# Recognition of a MoaD/ThiS family protein by a two-helix minibinder

The starting design was a minibinder of 68 residues, folded as two helices joined by a short loop. Both helices lay against the target, a MoaD/ThiS family protein from a Candidatus Bathyarchaeota archaeon. All structures and binding outcomes described here were computed, not measured.

Target sequence: MKVRVKFVGELRKKYDLTDTWLILSDNATVEDVLTRIKNEHGVNVNLEDKSITVLVNGRRLEFIGGSKAKLKDLDEIVIMPIIAGGL

Starting design: MRTIAELEQLMAEALIKFFKQMGALYKREAKKGSGMSPEEYRRISQPITAAFAKEYNELDDELEAAKQ

The predicted pose of the binder on its target:
Amino acid sequence: MKVRVKFVGELRKKYDLTDTWLILSDNATVEDVLTRIKNEHGVNVNLEDKSITVLVNGRRLEFIGGSKAKLKDLDEIVIMPIIAGGL
Amino acid sequence: MRTIAELEQLMAEALIKFFKQMGALYKREAKKGSGMSPEEYRRISQPITAAFAKEYNELDDELEAAKQ
């Protein structure tokens, strides 16, 4: 399957990565994506970091089962900051 | 000429707008009998996310320039 990963705002600069496509096995999870971007781009996304959120097609990761959630072909993973000011 | 404070406010507003749009989509999908397939949900959600990312990234680029 093919999955897109996008970084938003300041995270583009923090990770020196804006947008990439990954070719994954048909049973791949969000955890597999994070491992691939760590190994291939040197990007270590910390899911316990309260200043960021991870979305799969606009849904927060915690709503779809966490890092072990299975992905589908053409899914889009967005990693973005959360503004601390309580918007 | 926008200030750092103005840019930060606009970025916060973009986030609020994005999550309001996604909240409405989530409520529509969760409604019994919606019939929304995962493919249809993806097709509706990805343009919303793309518009948000474009707006937020442009503001963030301007903010970084203002901090120089």

The binder's first helix made mostly nonpolar contacts, with Leu15, Phe18 and Phe19 covering target Leu55, Met80 and Ile83. Near its end, Glu29 formed a salt bridge with target Arg59. On the second helix, Tyr41, Arg42, Ser45 and Gln46 gathered around target Asn57, while Phe52 and Tyr56 rested on target Val8. The binder's own Asn57 hydrogen-bonded to target Gly9 and Arg12, and its Asp60, Asp61 and Glu64 faced the positive charges of target Arg12 and Lys13.

Each change below was made in the binder, on the best design so far.

## Design 1: Asn57Arg

The predicted interface with Asn57Arg was far worse than that of the starting design. Binder Asn57 had hydrogen-bonded to the backbone of target Gly9 and had both packed against and bonded to target Arg12. With arginine, the binder could not be placed reliably. A long, positive side chain probably suited neither the close approach to the backbone nor the charge of Arg12.

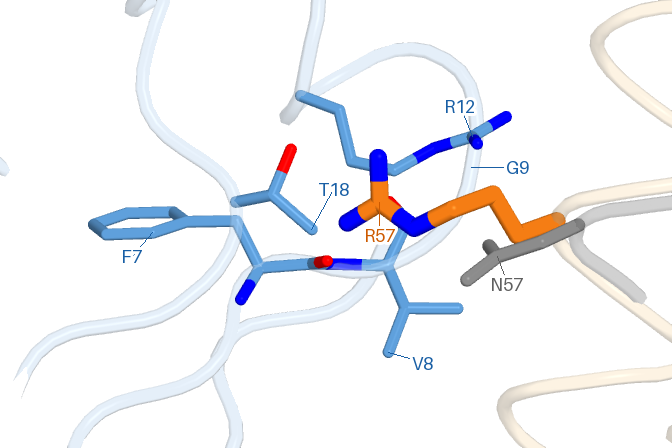
Asn57Arg laid onto the earlier pose, with the old side chain gray, the new one orange, and target Val8, Gly9, Arg12 and their neighbors blue. In every panel, a dashed line is a polar contact in that particular model; the text goes by what most predictions agree on, which may be fewer bonds.

## Design 2: Arg42Ala/Tyr56Gly

According to the structural model, Arg42Ala/Tyr56Gly decreased binding. Ala42 still touched target Asn57 but no longer reached Leu74. Gly56 only grazed target Gly9, where the tyrosine had covered Val8, Gly9 and Pro81. Binder Tyr41 and Gln46 also lost their hydrogen bonds to target Asn57, although some new contacts appeared elsewhere. Lost packing and a flexible glycine within a helix were both plausible costs, but the two changes were not separated.

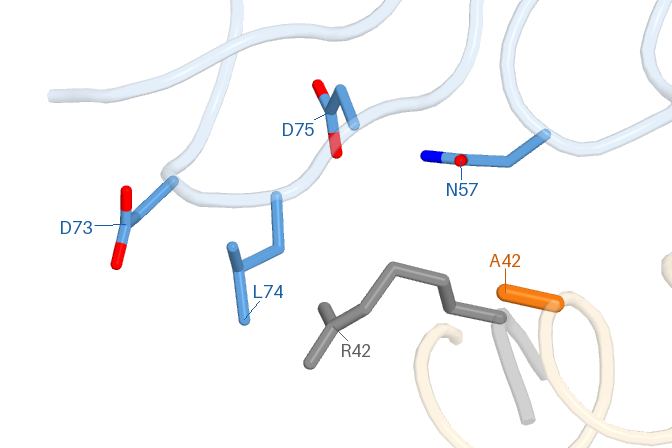
Arg42Ala beside target Asn57, Asp73, Leu74 and Asp75.

## Design 3: Tyr41Asn/Asn57Gln

Tyr41Asn/Asn57Gln seemed to hurt predicted binding severely, and no dependable pose emerged. Binder Tyr41 had bonded to the backbone of target Asn57 and lain against Arg59, a reach that asparagine probably lacked. At binder position 57, glutamine kept the amide but added a methylene, which may have misaligned it with target Gly9 and Arg12. Either change could have caused the loss.

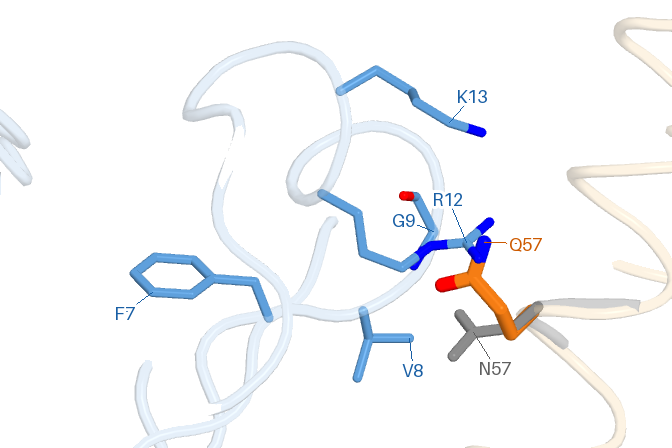
Asn57Gln laid onto the earlier pose, near target Val8, Gly9, Arg12 and Lys13.

## Design 4: Tyr26Gln/Arg42Lys

Following Tyr26Gln/Arg42Lys, the binder was predicted to bind more strongly. Tyr26, on the first helix, had made no lasting contact, whereas glutamine hydrogen-bonded to the backbone of target Gly58. Lys42 kept the arginine's contact with target Asn57 and exchanged packing on Leu74 for a hydrogen bond to the Asp73 backbone and a salt bridge with Asp75. Both new side chains found polar partners in target loops, so either or both may have helped. The pair was carried forward.

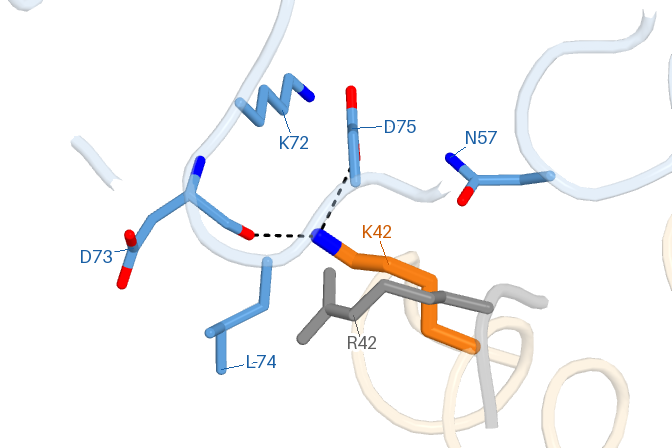
Arg42Lys among target Asn57, Asp73, Leu74 and Asp75.

## Design 5: Phe19Val/Ser45Asn

Computed binding after Phe19Val/Ser45Asn was about the same. Phe19 had packed against target Leu55 and Met80, and the smaller valine met Ile83 and Leu87 instead. Asn45 leaned on target Asn57, which serine had only brushed in the best design so far, and bonded to the Gly58 backbone. Binder Tyr41, however, lost its hold on target Asn57. Gains and losses may have cancelled, and neither change was kept.

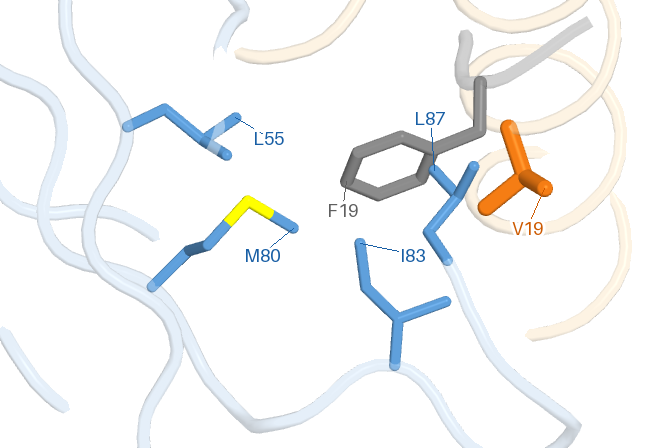
Phe19Val with target Leu55, Met80, Ile83 and Leu87.

## Design 6: Asp60Tyr

Predicted binding after Asp60Tyr was, tentatively, unchanged. Late in the second helix, the aspartate had formed salt bridges with target Arg12 and Lys13. Tyrosine gave these up, stayed against Gly9 and added packing on Glu10. Contact from the ring perhaps made up for the charge pairs, which are often worth little when exposed to water. Asp60 was retained.

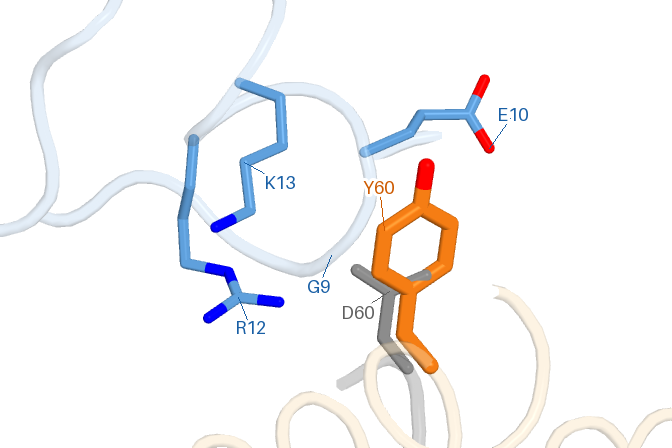
Asp60Tyr next to target Gly9, Glu10, Arg12 and Lys13.

## Design 7: Ser45Tyr/Tyr56Leu

The modelled interface with Ser45Tyr/Tyr56Leu was likely worse than that of the best design so far. Tyr45 went beyond serine's light touch to pack against target Asn57 and Glu76. Leu56 kept target Val8 but left Gly9 for Pro81 and Ile83. Among other shifts, binder Gln46 lost its bond to the target Leu74 backbone, and binder Phe52 came away from Val8. These disturbances may have outweighed the new contacts, and the pair was dropped.

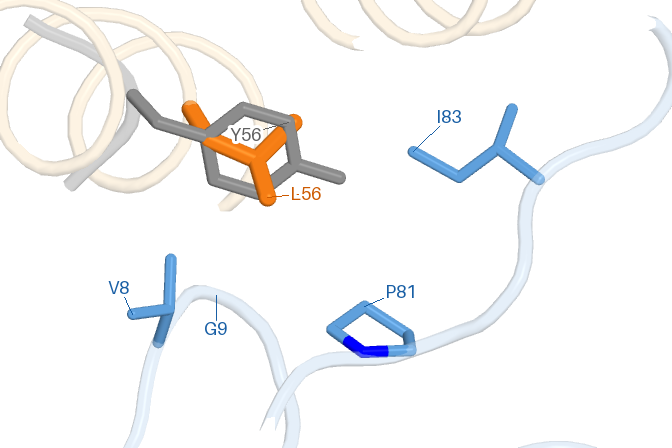
Tyr56Leu with target Val8, Gly9, Pro81 and Ile83.

## Design 8: Asn57Leu

In the structural model, Asn57Leu greatly decreased binding and left the binder's placement uncertain. Leucine is close to asparagine in size, but its side chain cannot make hydrogen bonds like those to target Gly9 and Arg12. The result suggested that this site needed polar groups as well as a suitable volume.

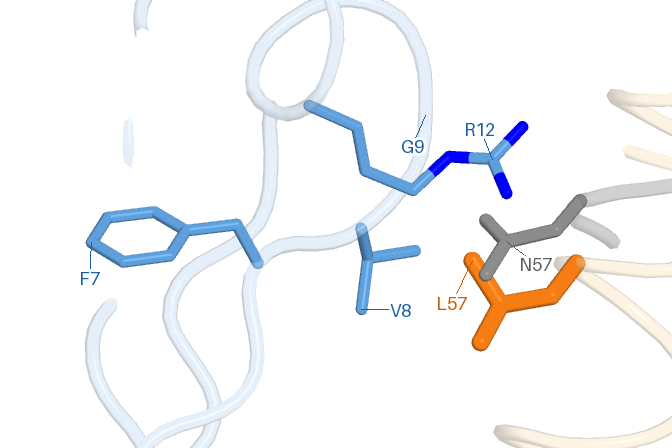
Asn57Leu near target Phe7, Val8, Gly9 and Arg12.

## Design 9: Glu29Gln/Ala50Glu

Glu29Gln/Ala50Glu seemed not to matter for predicted binding. Gln29 replaced the salt bridge to target Arg59 with a hydrogen bond. Midway along the second helix, where alanine had scarcely reached target Lys6, Glu50 formed salt bridges with Arg4 and Lys6 but also approached the like charge of Glu76. The electrostatic effects may have balanced, and the pair was not adopted.

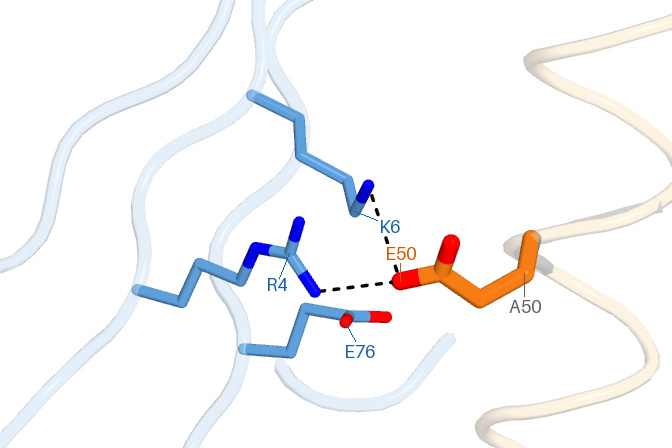
Ala50Glu with target Arg4, Lys6 and Glu76.

## Design 10: Glu29His

Following Glu29His, the binder was expected to bind more weakly. The glutamate's salt bridge with target Arg59 gave way to a marginal contact. Histidine carries no negative charge, and here it did not supply the hydrogen bond that glutamine had. Losing the polar partner for Arg59 was the likely cost, and Glu29 stayed.

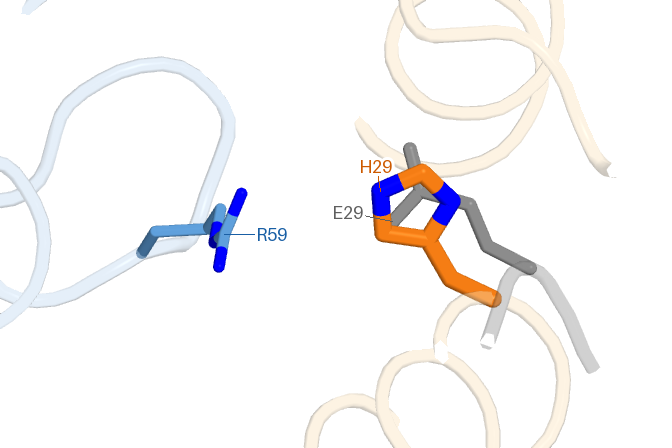
Glu29His beside target Arg59.

## Design 11: Asn57His

Modelled binding after Asn57His was far weaker. Histidine still bonded to the backbone of target Gly9, kept the main-chain bond and packing with Arg12, and also touched Val8. Missing was the hydrogen bond from the asparagine side chain to Arg12. That loss, or the bulk of the ring, may have contributed, although such similar contacts did not fully explain so large a drop.

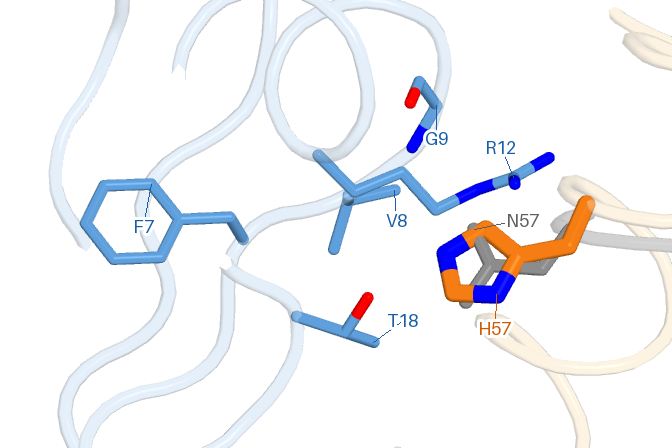
Asn57His near target Phe7, Val8, Gly9 and Arg12.

## Design 12: Leu15Ile

Predicted binding after Leu15Ile was, tentatively, improved. In the best design so far, this first-helix leucine had rested on target Ile83 alone, whereas isoleucine reached both Met80 and Ile83. Moving the branch point toward the backbone preserved size and hydrophobicity, and apparently gave a closer fit to this nonpolar patch. The change was carried forward.

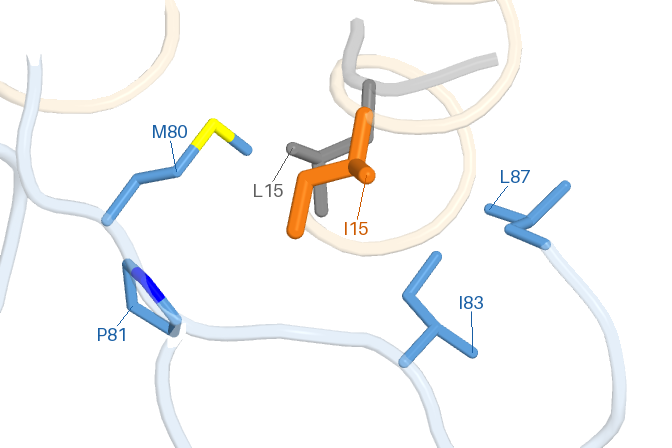
Leu15Ile with target Met80, Pro81, Ile83 and Leu87.

## Design 13: Lys32Pro/Asp60Phe

The computed interface with Lys32Pro/Asp60Phe was about equal to that of the best design so far. Position 32, in the binder's loop, did not engage the target in either form. Phe60 lay against target Gly9, Glu10 and Lys13 in place of the aspartate's hydrogen bond and salt bridges, and binder Asp61 lost its pairing with Lys13. New packing and relief of repulsion from Glu10 may have compensated. Neither change was kept.

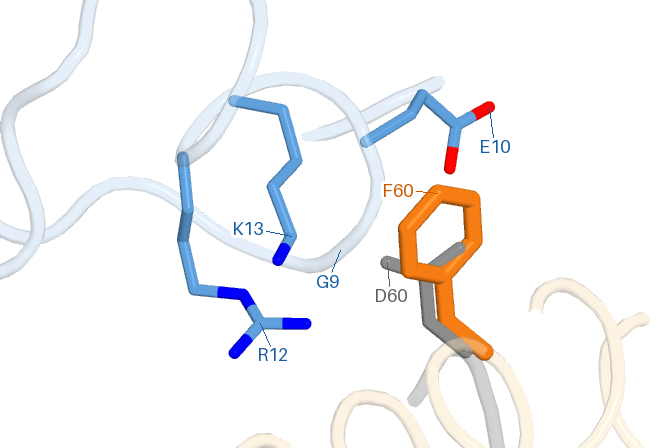
Asp60Phe next to target Gly9, Glu10, Arg12 and Lys13.

## Design 14: Thr49Tyr

According to the model, Thr49Tyr sharply decreased binding. Threonine, in the middle of the second helix, had only skimmed target Glu76 and Val78, and the tyrosine variant found no convincing pose. There was probably too little room for a ring between the helix and the target's strand. A light contact need not mean space to fill.

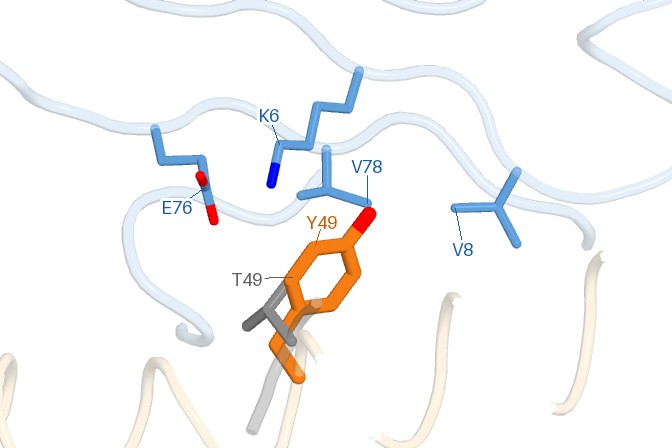
Thr49Tyr with target Lys6, Val8, Glu76 and Val78.

## Design 15: Pro38Asp

Pro38Asp appeared to make little difference to predicted binding. At the start of the second helix, proline had made no persistent contact, and aspartate formed a salt bridge with target Lys72. Meanwhile, binder Met22 lost its packing on target Gly58. The peripheral charge pair was perhaps weak or offset by that loss, and Pro38 remained.

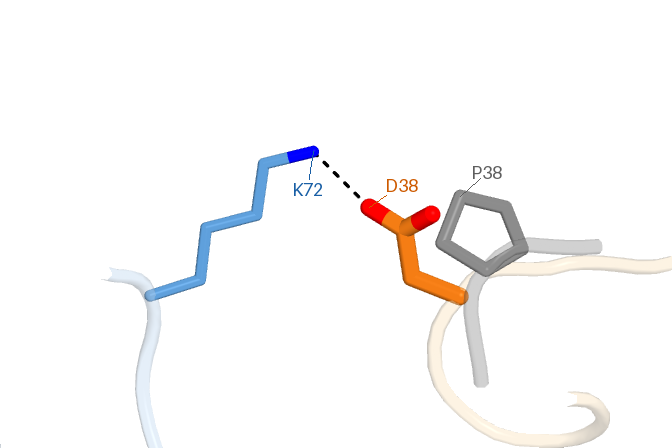
Pro38Asp beside target Lys72.

## Design 16: Pro47Ala

Following Pro47Ala, the binder was predicted to bind more strongly. Neither residue made steady contact with the target, and the differences appeared on the other helix. Binder Ile15 moved from target Ile83 to Ile82 and Ala84, and binder Phe19 also gained Ile82. Proline interrupts helical hydrogen bonding, so alanine may have regularized the second helix and let the whole binder settle differently. The change was kept.

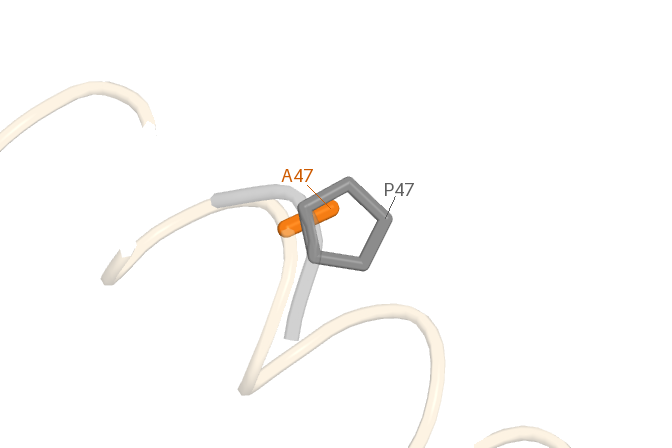
Pro47Ala, with no target residue close enough to be drawn.

## The final design: Leu15Ile/Tyr26Gln/Arg42Lys/Pro47Ala

Design 16 was the best overall. Its predicted binding was far better than that of the starting design, and its interface was modelled with confidence.

Final sequence: MRTIAELEQLMAEAIIKFFKQMGALQKREAKKGSGMSPEEYKRISQAITAAFAKEYNELDDELEAAKQ

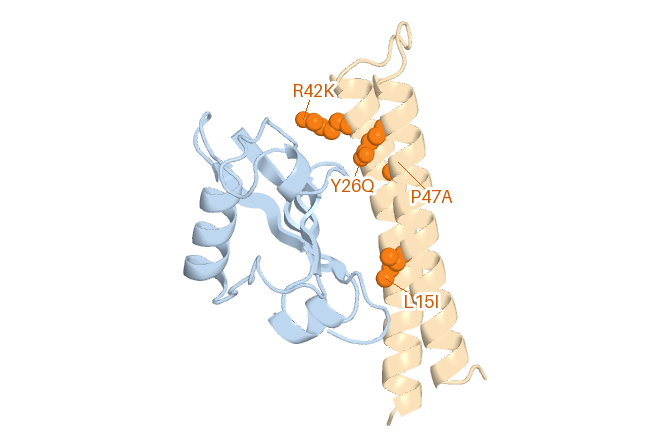
The whole final complex, with the target pale blue, the binder pale orange and the side chains that differ from the start as orange spheres.

## What this target wants from a binder

The predictions favored a nonpolar center, with binder Ile15, Phe18 and Phe19 over target Leu55, Met80 and Ile82, and binder Phe52 and Tyr56 over target Val8. Isoleucine was preferred to leucine at position 15. Both designs that replaced Tyr56 fared worse, although each carried a second change.

Around this center, they favored well-placed polar groups. Binder Asn57, against target Gly9 and Arg12, tolerated none of the replacements tried: arginine, leucine and histidine were each very costly, as was glutamine alongside another change. Binder Tyr41 and Gln46 held target Asn57, and binder Gln26 and Lys42, favored as a pair, reached target Gly58, Asp73 and Asp75. Position 29 appeared to need a salt bridge or hydrogen bond to target Arg59. Binder Asp61 and Glu64 complemented target Arg12 and Lys13, while position 60 accepted either aspartate or an aromatic ring.

Designs with extra salt bridges from binder positions 38 or 50 brought no net predicted gain. The predictions instead favored keeping asparagine at position 57, avoiding a bulky ring at position 49, and using alanine rather than proline at position 47.